# Editing a minibinder against RuvC

The target is the crossover junction endodeoxyribonuclease RuvC from the Terrabacteria group.

Target sequence: MDNIKILLSLDQSTKKTGFCIVKNGKYYKSGVLVVNENEKAYERMRLMNEKISELISKVKPDYVVFEQIQFQHNYSTYRQLAQLQGIIMAYLFTHDIPFTVIESTAWKSFIGITGKKREEQKKNTQKFVLDKYGLDVTDDEADSIGIAEWSIAHIIERIE

Starting binder sequence: EEEFFFGLSRKEAKKILKKEIKKQYKLAMKMLKNGGDDDDDDKKEKVLLNLYFYVQLYVFLFN

Predicted complex (target, then binder):
């Protein structure tokens, strides 16, 4: 990929997916896609795939960046996240859109997120977004912006 | 000229795997759209894990 004009970052789950759109190396827009948590697991997966695919089809990104799925103590939840990520990656393949997957520690370390507990890290990420962009956003949206910050530096600007 | 994967060049292997992923994606979407009772969940699980495997194989070989 020689020139990336539109990058999309995703912090996906079957219930809530944070996204951030980067245009010409700069923050453009962010948000959260939501599916009713009371739907059955595979129906939530279908509905979230529909929302993410629609977003991708409208945004037409040149590149997509995902956060790597982390295991928690619930195998069923981990499996569902992996399946959803696989579906979205397959969608990107069928539309010839390149992507990469990064560890949460990569972007958190890059933007200087501290804290030992997940709740503390979420608040610190929201503070980063408020300080840099003046935006008061939810934790899912803030994480997607954090992923986008890493992506601007390492994928668009290709800092080694 | 050079063998990369199962007797194929890098370009050939990439094209074939990409085509297979497209086929498996369509199967998965048809299956998810045709939602059913919980008895079909085992079939859905297998198809979706298979798709995940093909995608991860592509990432491993070409990314």
């Amino acid at each position: 990929m020689d020139n990336i004009k539109i990058l999309l970052s995703l912090d996906q789950s079957t219930k809530k997916t944070g996204f951030c759109i980067v245009k010409n190396g700069k923050y453009y827009k962010s948000g959260v896609l939501v599916v009713n948590e009371n739907e059955k697991a595979y129906e939530r997966m279908r509905l979230m795939n529909e929302k993410i695919s629609e977003l991708i089809s409208k945004v037409k990104p040149d590149y997509v960046v995902f956060e790597q799925i982390q295991f928690q103590h619930n195998y069923s939840t981990y499996r569902q996240l992996a399946q959803l990520q696989g579906i979205i990656m397959a969608y990107l393949f069928t539309h010839d859109i390149p992507f990469t997957v990064i560890e949460s520690t990569a972007w958190k370390s890059f933007i200087g997120i501290t804290g030992k507990k997940r709740e503390e890290q979420k608040k610190n990420t929201q503070k980063f977004v408020l300080d840099k962009y003046g935006l008061d956003v939810t934790d899912d949206e803030a994480d997607s912006i954090g992923i986008a910050e890493w992506s601007i530096a390492h994928i668009i600007e290709r800092i080694e | 000229e050079e063998e990369f994967f199962f007797g194929l060049s890098r370009k050939e292997a990439k094209k074939i795997l990409k085509k297979e992923i497209k086929k498996q994606y369509k199967l998965a979407m048809k299956m998810l759209k045709n939602g059913g009772d919980d008895d079909d969940d085992d079939k859905k699980e297998k198809v979706l894990l298979n798709l995940y495997f093909y995608v991860q194989l592509y990432v491993f070989l070409f990314n």

All structures and binding outcomes here are computational predictions, and none has been measured.

## 1. Lys44Leu

Lys44, in the binder's second helix, lies against the target's Tyr42, and the first variant replaces it with leucine. Predicted binding is unchanged, so the starting design remains the running best. Leucine meets the same ring, which suggests that this contact needs only a stretch of hydrocarbon and owes little to the positive charge.

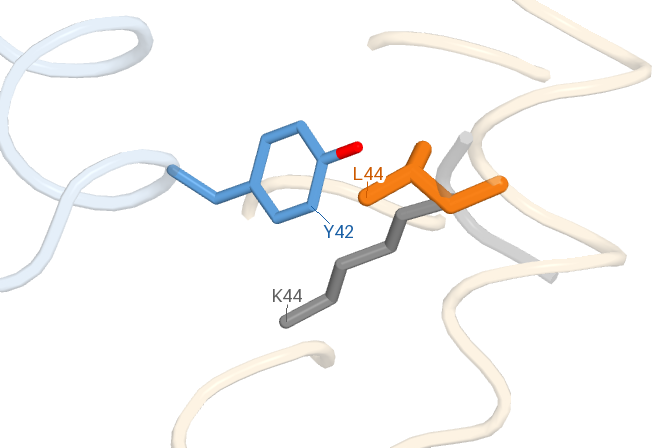
Lys44Leu beside target Tyr42, with the old side chain in gray, the new one in orange and the target in blue. Dashes in these pictures mark polar contacts in a single prediction; the text goes by what most predictions agree on, which may be fewer bonds.

## 2. Leu51Glu

Glutamate replaces Leu51, a second-helix residue that rests on the target's Ile87 and Ala90. Predicted binding is weaker, and the edit is dropped. The variant cannot be placed reliably on the target, so its contacts are unknown. A likely cost is that a carboxylate must shed water to sit against nonpolar side chains that offer nothing in return.

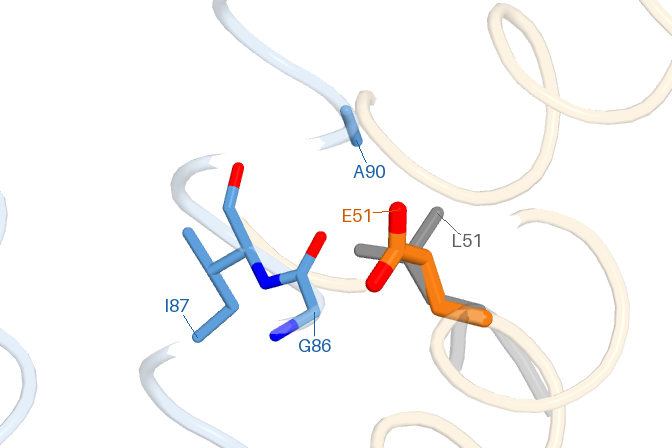
Leu51Glu with target Gly86, Ile87 and Ala90.

## 3. Lys44Arg

Binder Lys44, the neighbour of target Tyr42, now becomes arginine. This leaves predicted binding unchanged, and lysine stays. Arginine keeps the contact with Tyr42, while binder Asp41 loses its own contact with that ring. With lysine, leucine and arginine performing alike, position 44 appears tolerant of both shape and charge loss.

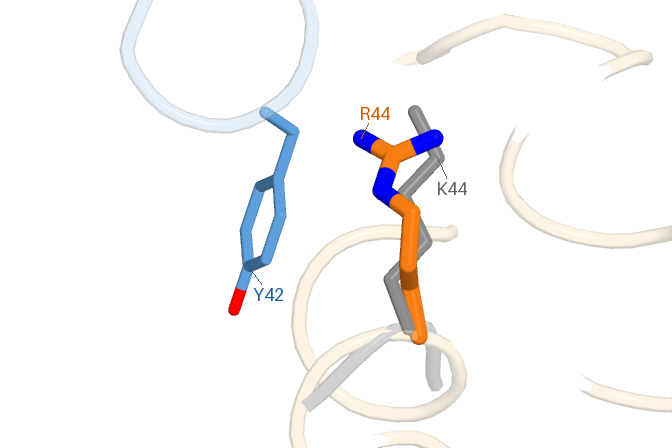
Lys44Arg with target Tyr42.

## 4. Lys22Tyr

In the binder's first helix, Lys22 leans on target Thr94, and this variant puts a tyrosine there. Predicted binding is about the same, and the edit is not kept. The tyrosine also touches Thr94 but finds no further partner, which may be why the ring adds nothing.

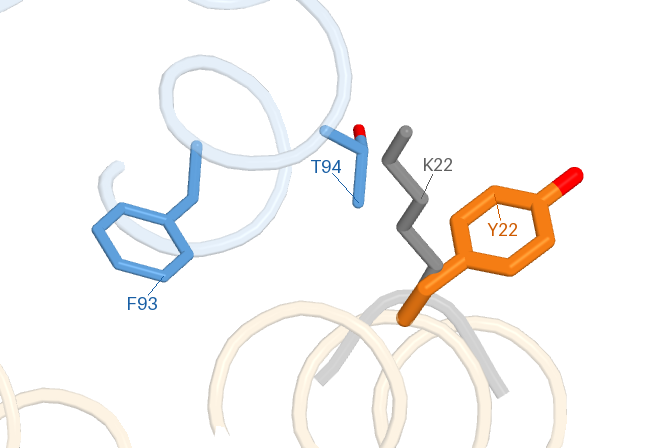
Lys22Tyr with target Phe93 and Thr94.

## 5. Ile21Arg

Ile21 of the first helix, which sits against the target's Ala90 and Phe93, is changed to arginine. Predicted binding is greatly reduced, so isoleucine is retained. No dependable bound arrangement emerges for this variant. Probably a long, charged side chain is a poor substitute for a compact hydrophobic one on this nonpolar part of the target helix.

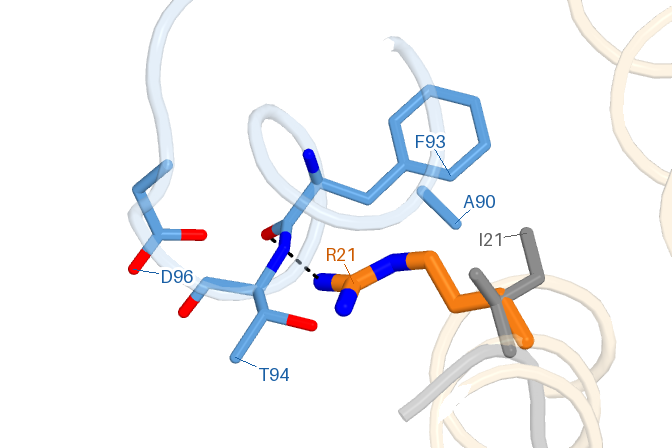
Ile21Arg with target Ala90, Phe93, Thr94 and Asp96.

## 6. Leu51Ser

Binder Leu51, in contact with target Ile87 and Ala90, is this time shortened to serine. Predicted binding is unchanged, and the running best keeps leucine. Serine touches target Gly86 instead. Elsewhere, binder Ala28 reaches target Ile87 and binder Leu32 reaches target Met45, while the binder's Lys18, Asp41 and Leu48 part from the target's Asp96, Tyr42 and Ile87, respectively. Since a small polar residue is tolerated, glutamate's penalty probably comes from its charge more than from the missing leucine.

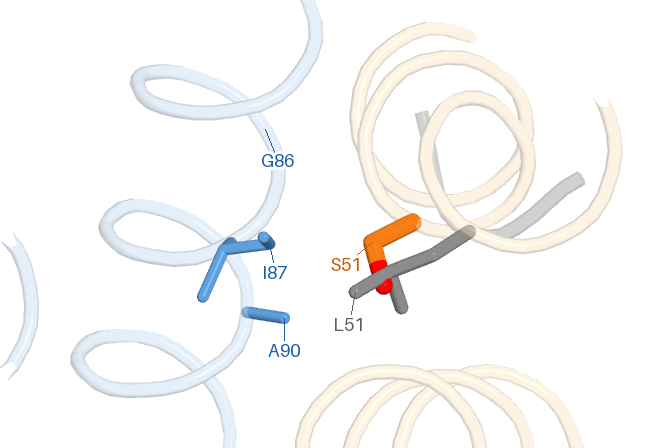
Leu51Ser with target Gly86, Ile87 and Ala90.

## 7. Lys33Arg

Arginine replaces Lys33, a first-helix residue that only grazes target Arg46. There is no clear change in predicted binding, and the edit is set aside. The new side chain is just as marginal to the interface, so a swap that preserves charge presumably has little to act on.

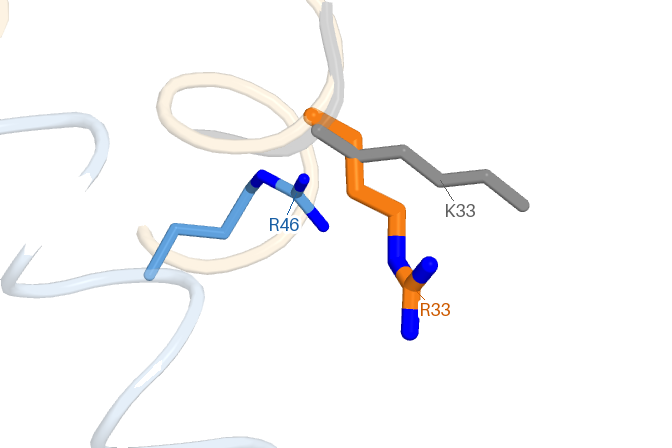
Lys33Arg with target Arg46.

## 8. Lys18Glu

Lys18 in the first helix forms a salt bridge with target Asp96, and glutamate reverses its charge. Predicted binding is unchanged, so the edit is not carried forward. The salt bridge disappears, and both Glu18 and binder Lys22 now lie against target Phe93. Either the bridge contributes little, as is common for ion pairs exposed to water, or the new contacts offset its loss.

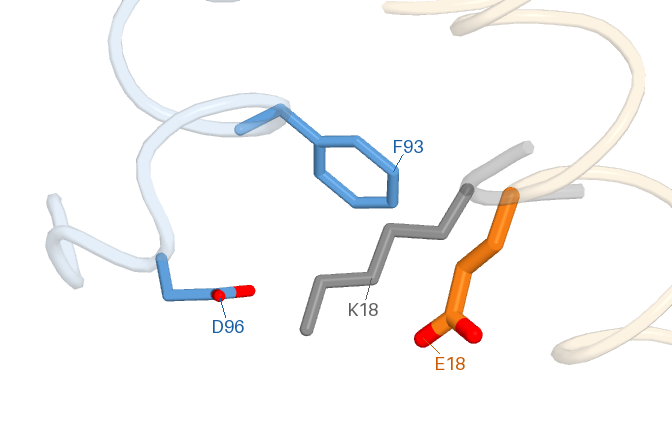
Lys18Glu with target Phe93 and Asp96.

## 9. Leu49Asp

In the second helix, Leu49 rests against target Gln83, and this variant exchanges it for aspartate. Predicted binding is improved, making this the new running best.

Asp49 forms a salt bridge with target Arg79 and a hydrogen bond with Gln83. Nearby, binder Glu45 trades a backbone hydrogen bond with Gln83 for a hydrogen bond to target Tyr42, and binder Leu48 picks up target Met45. The likely reason for the gain is a better chemical match: arginine and glutamine both donate hydrogen bonds, which a carboxylate can accept and a leucine side chain cannot.

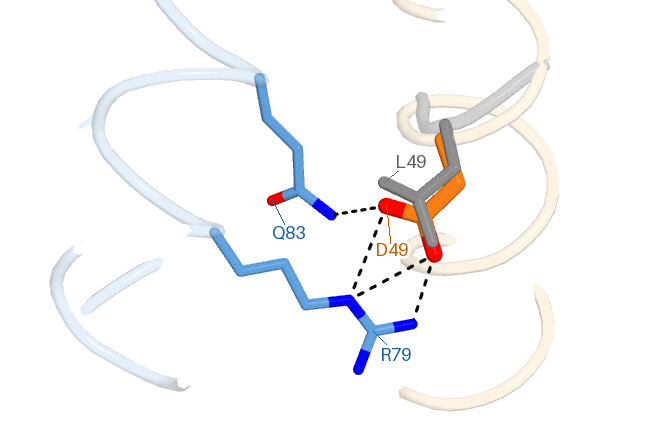
Leu49Asp with target Arg79 and Gln83.

## 10. Gly36Tyr

Gly36 lies in the loop between the binder's helices and has no lasting contact with the target. With tyrosine in its place, predicted binding is unchanged from the running best, and glycine stays. The ring only brushes target Tyr42, apparently too lightly to matter.

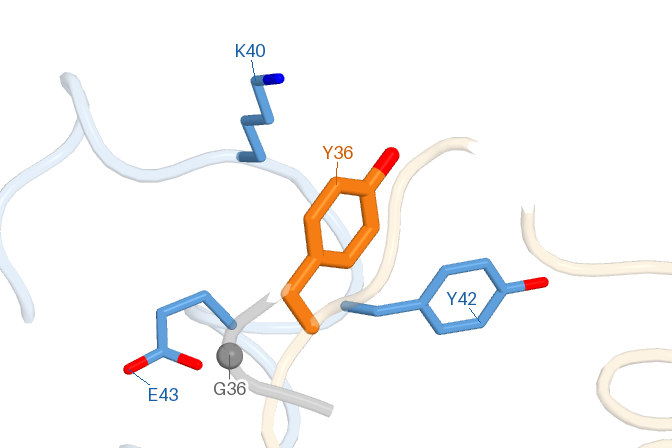
Gly36Tyr with target Lys40, Tyr42 and Glu43.

## 11. Phe60Lys

Lysine takes the place of Phe60, a second-helix residue without a consistent partner on the target. Predicted binding stays level, and the edit is not adopted. Lys60 finds no partner either, although binder Glu45 gains a hydrogen bond to target Gln83. Tolerance of so different a side chain fits a position outside the interface.

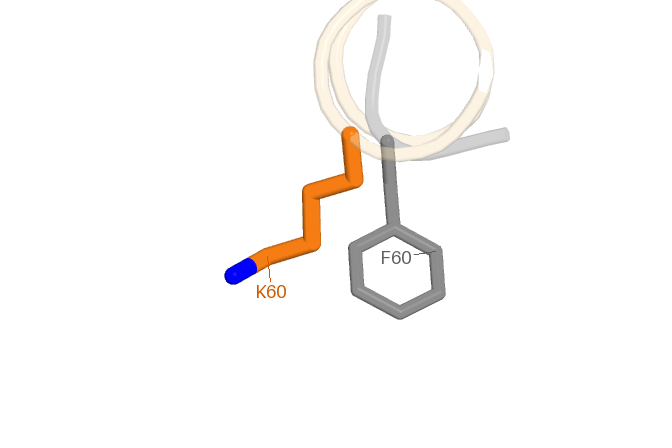
Phe60Lys, with no target residue near enough to be drawn.

## 12. Asp37Tyr

This variant puts tyrosine at Asp37, another binder loop residue that does not steadily engage the target. Predicted binding is unchanged, and aspartate remains. The tyrosine likewise makes no stable contact. Farther away, target Phe93 gains binder Lys18 as a neighbour and loses binder Val55. The loop seems poorly placed for an added ring to help.

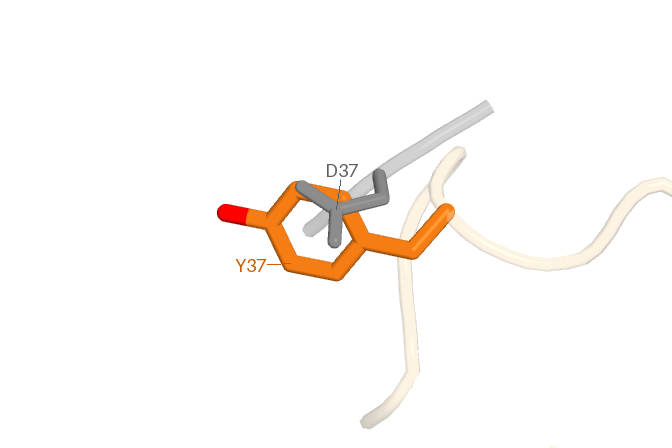
Asp37Tyr, with no target residue within drawing range.

## 13. Lys18Met

Binder Lys18, the salt-bridge partner of target Asp96, is changed to methionine. Predicted binding is much stronger, and the edit joins Leu49Asp in the running best.

Met18 gives up the salt bridge and settles against target Phe93. The binder's Ile21 and Val55 lose contact with that ring, and binder Leu48 loses target Met45. Glutamate at position 18 also reaches Phe93 without any benefit, so the contacts alone do not explain the size of the gain. Plausibly the kind of side chain matters: methionine is flexible and uncharged, and its sulfur interacts well with aromatic rings.

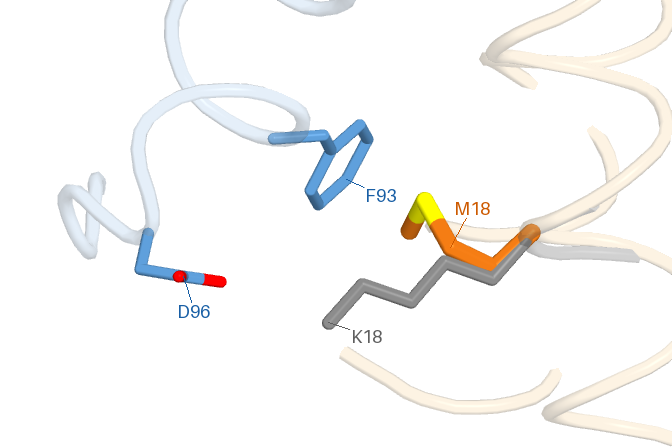
Lys18Met with target Phe93 and Asp96.

## 14. Tyr58Lys

Tyr58, late in the binder's second helix, also touches target Phe93 and here becomes lysine. The variant shows unchanged predicted binding and is not kept. Lysine maintains the contact, probably through its methylene groups. Binder Met18 additionally meets target Thr94, and binder Val55 meets target Gly86 and Phe93. An aromatic ring seems unnecessary at position 58.

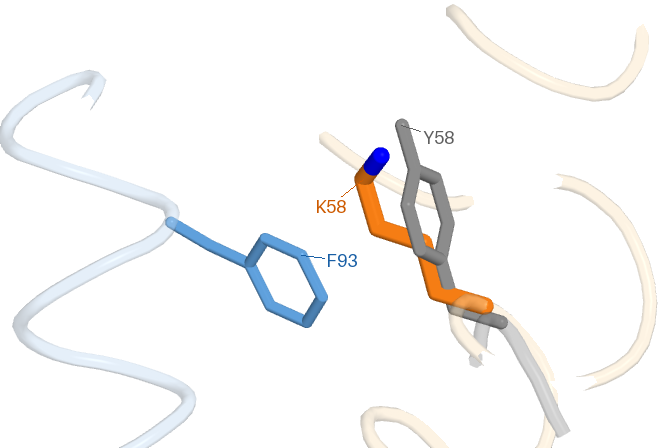
Tyr58Lys with target Phe93.

## 15. Val59Tyr

In the running best, Val59 of the second helix contacts the target's Phe93 and Phe99. Replacing it with tyrosine improves predicted binding, and the edit is carried forward.

Tyr59 keeps both contacts, extends to the target's Met89 and Val101, and forms a hydrogen bond with the Val101 backbone. Binder Val55 gains target Gly86 and Phe93, and binder Gln56 makes a hydrogen bond to target Gln85. Tyrosine probably suits this site because its ring spans nonpolar residues from a target helix and strand, while its hydroxyl can pair with the strand's backbone.

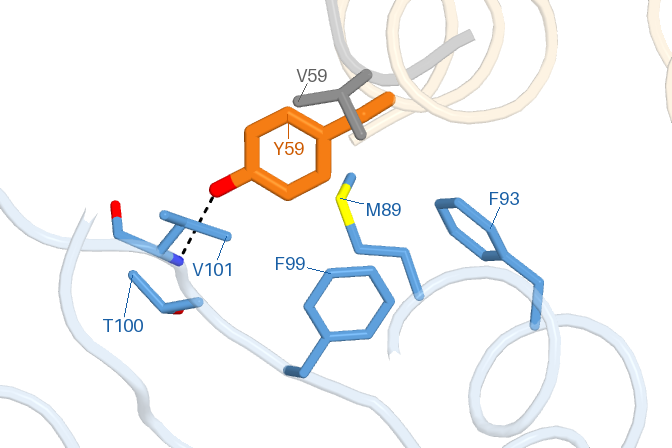
Val59Tyr with target Met89, Phe93, Phe99, Thr100 and Val101.

## 16. Tyr58Lys

Binder Tyr58, still against target Phe93, is again changed to lysine, now with Tyr59 next to it. Predicted binding is once more unchanged, and Tyr58 stays. Lysine holds the Phe93 contact, and binder Met18 again reaches target Thr94. The same result with either neighbour strengthens the inference that the ring at position 58 is dispensable.

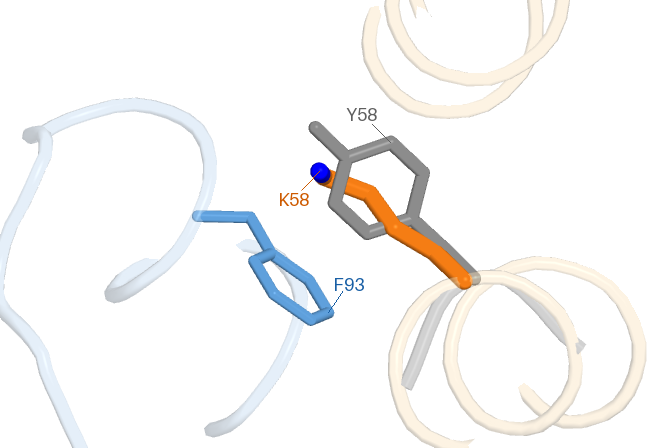
Tyr58Lys in close-up with target Phe93.

## 17. Tyr25Trp

Tyr25 in the first helix lies across the target's Ala90 and Tyr91, and this variant enlarges it to tryptophan. Predicted binding is reduced, so tyrosine is retained. Trp25 still touches Ala90 but loses Tyr91, suggesting that the bulkier indole cannot fit this surface as the smaller ring does.

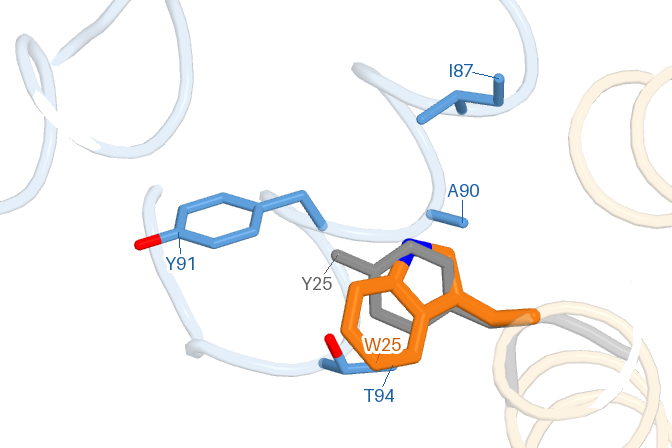
Tyr25Trp with target Ile87, Ala90, Tyr91 and Thr94.

## The final design and what the target favors

The best design overall is Lys18Met/Leu49Asp/Val59Tyr. Its predicted binding is much stronger than that of the starting design, and its interface is modelled with confidence.

Final binder sequence: EEEFFFGLSRKEAKKILMKEIKKQYKLAMKMLKNGGDDDDDDKKEKVLDNLYFYVQLYYFLFN

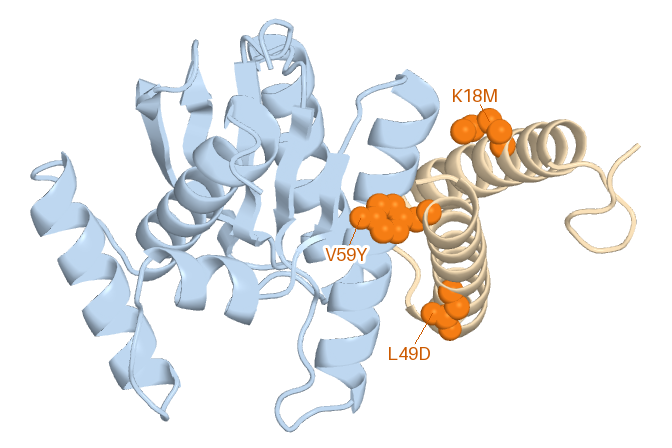
The final complex, with the target in pale blue, the binder in pale orange and the side chains of Lys18Met/Leu49Asp/Val59Tyr as orange spheres.

The predictions favor a binder whose two helices cover the target's largely nonpolar surface from Gly86 to Phe93 with uncharged side chains. On the binder's first helix, that means methionine at 18 against target Phe93, isoleucine at 21 against Ala90, and tyrosine at 25 against Ala90 and Tyr91. On the second, tyrosine at 59 extends the interface to the target's Phe99 and Val101 and adds a hydrogen bond to the backbone. The binder's Met29, Leu32, Leu48, Tyr52 and Val55 also line the modelled interface, though no variant tests them.

Near the target's Arg79 and Gln83, the predictions favor acidic side chains. Aspartate at binder position 49 does better than leucine, and binder Glu45 also pairs with Arg79.

The changes to avoid, by these predictions, are charged residues facing the middle of the nonpolar surface, such as arginine at binder position 21 or glutamate at 51, and tryptophan at 25. Position 51 accepts either leucine or serine. Binder positions 22, 33, 36, 37, 44, 58 and 60 are indifferent to the substitutions tried, so they appear to offer the most freedom without a cost in predicted binding.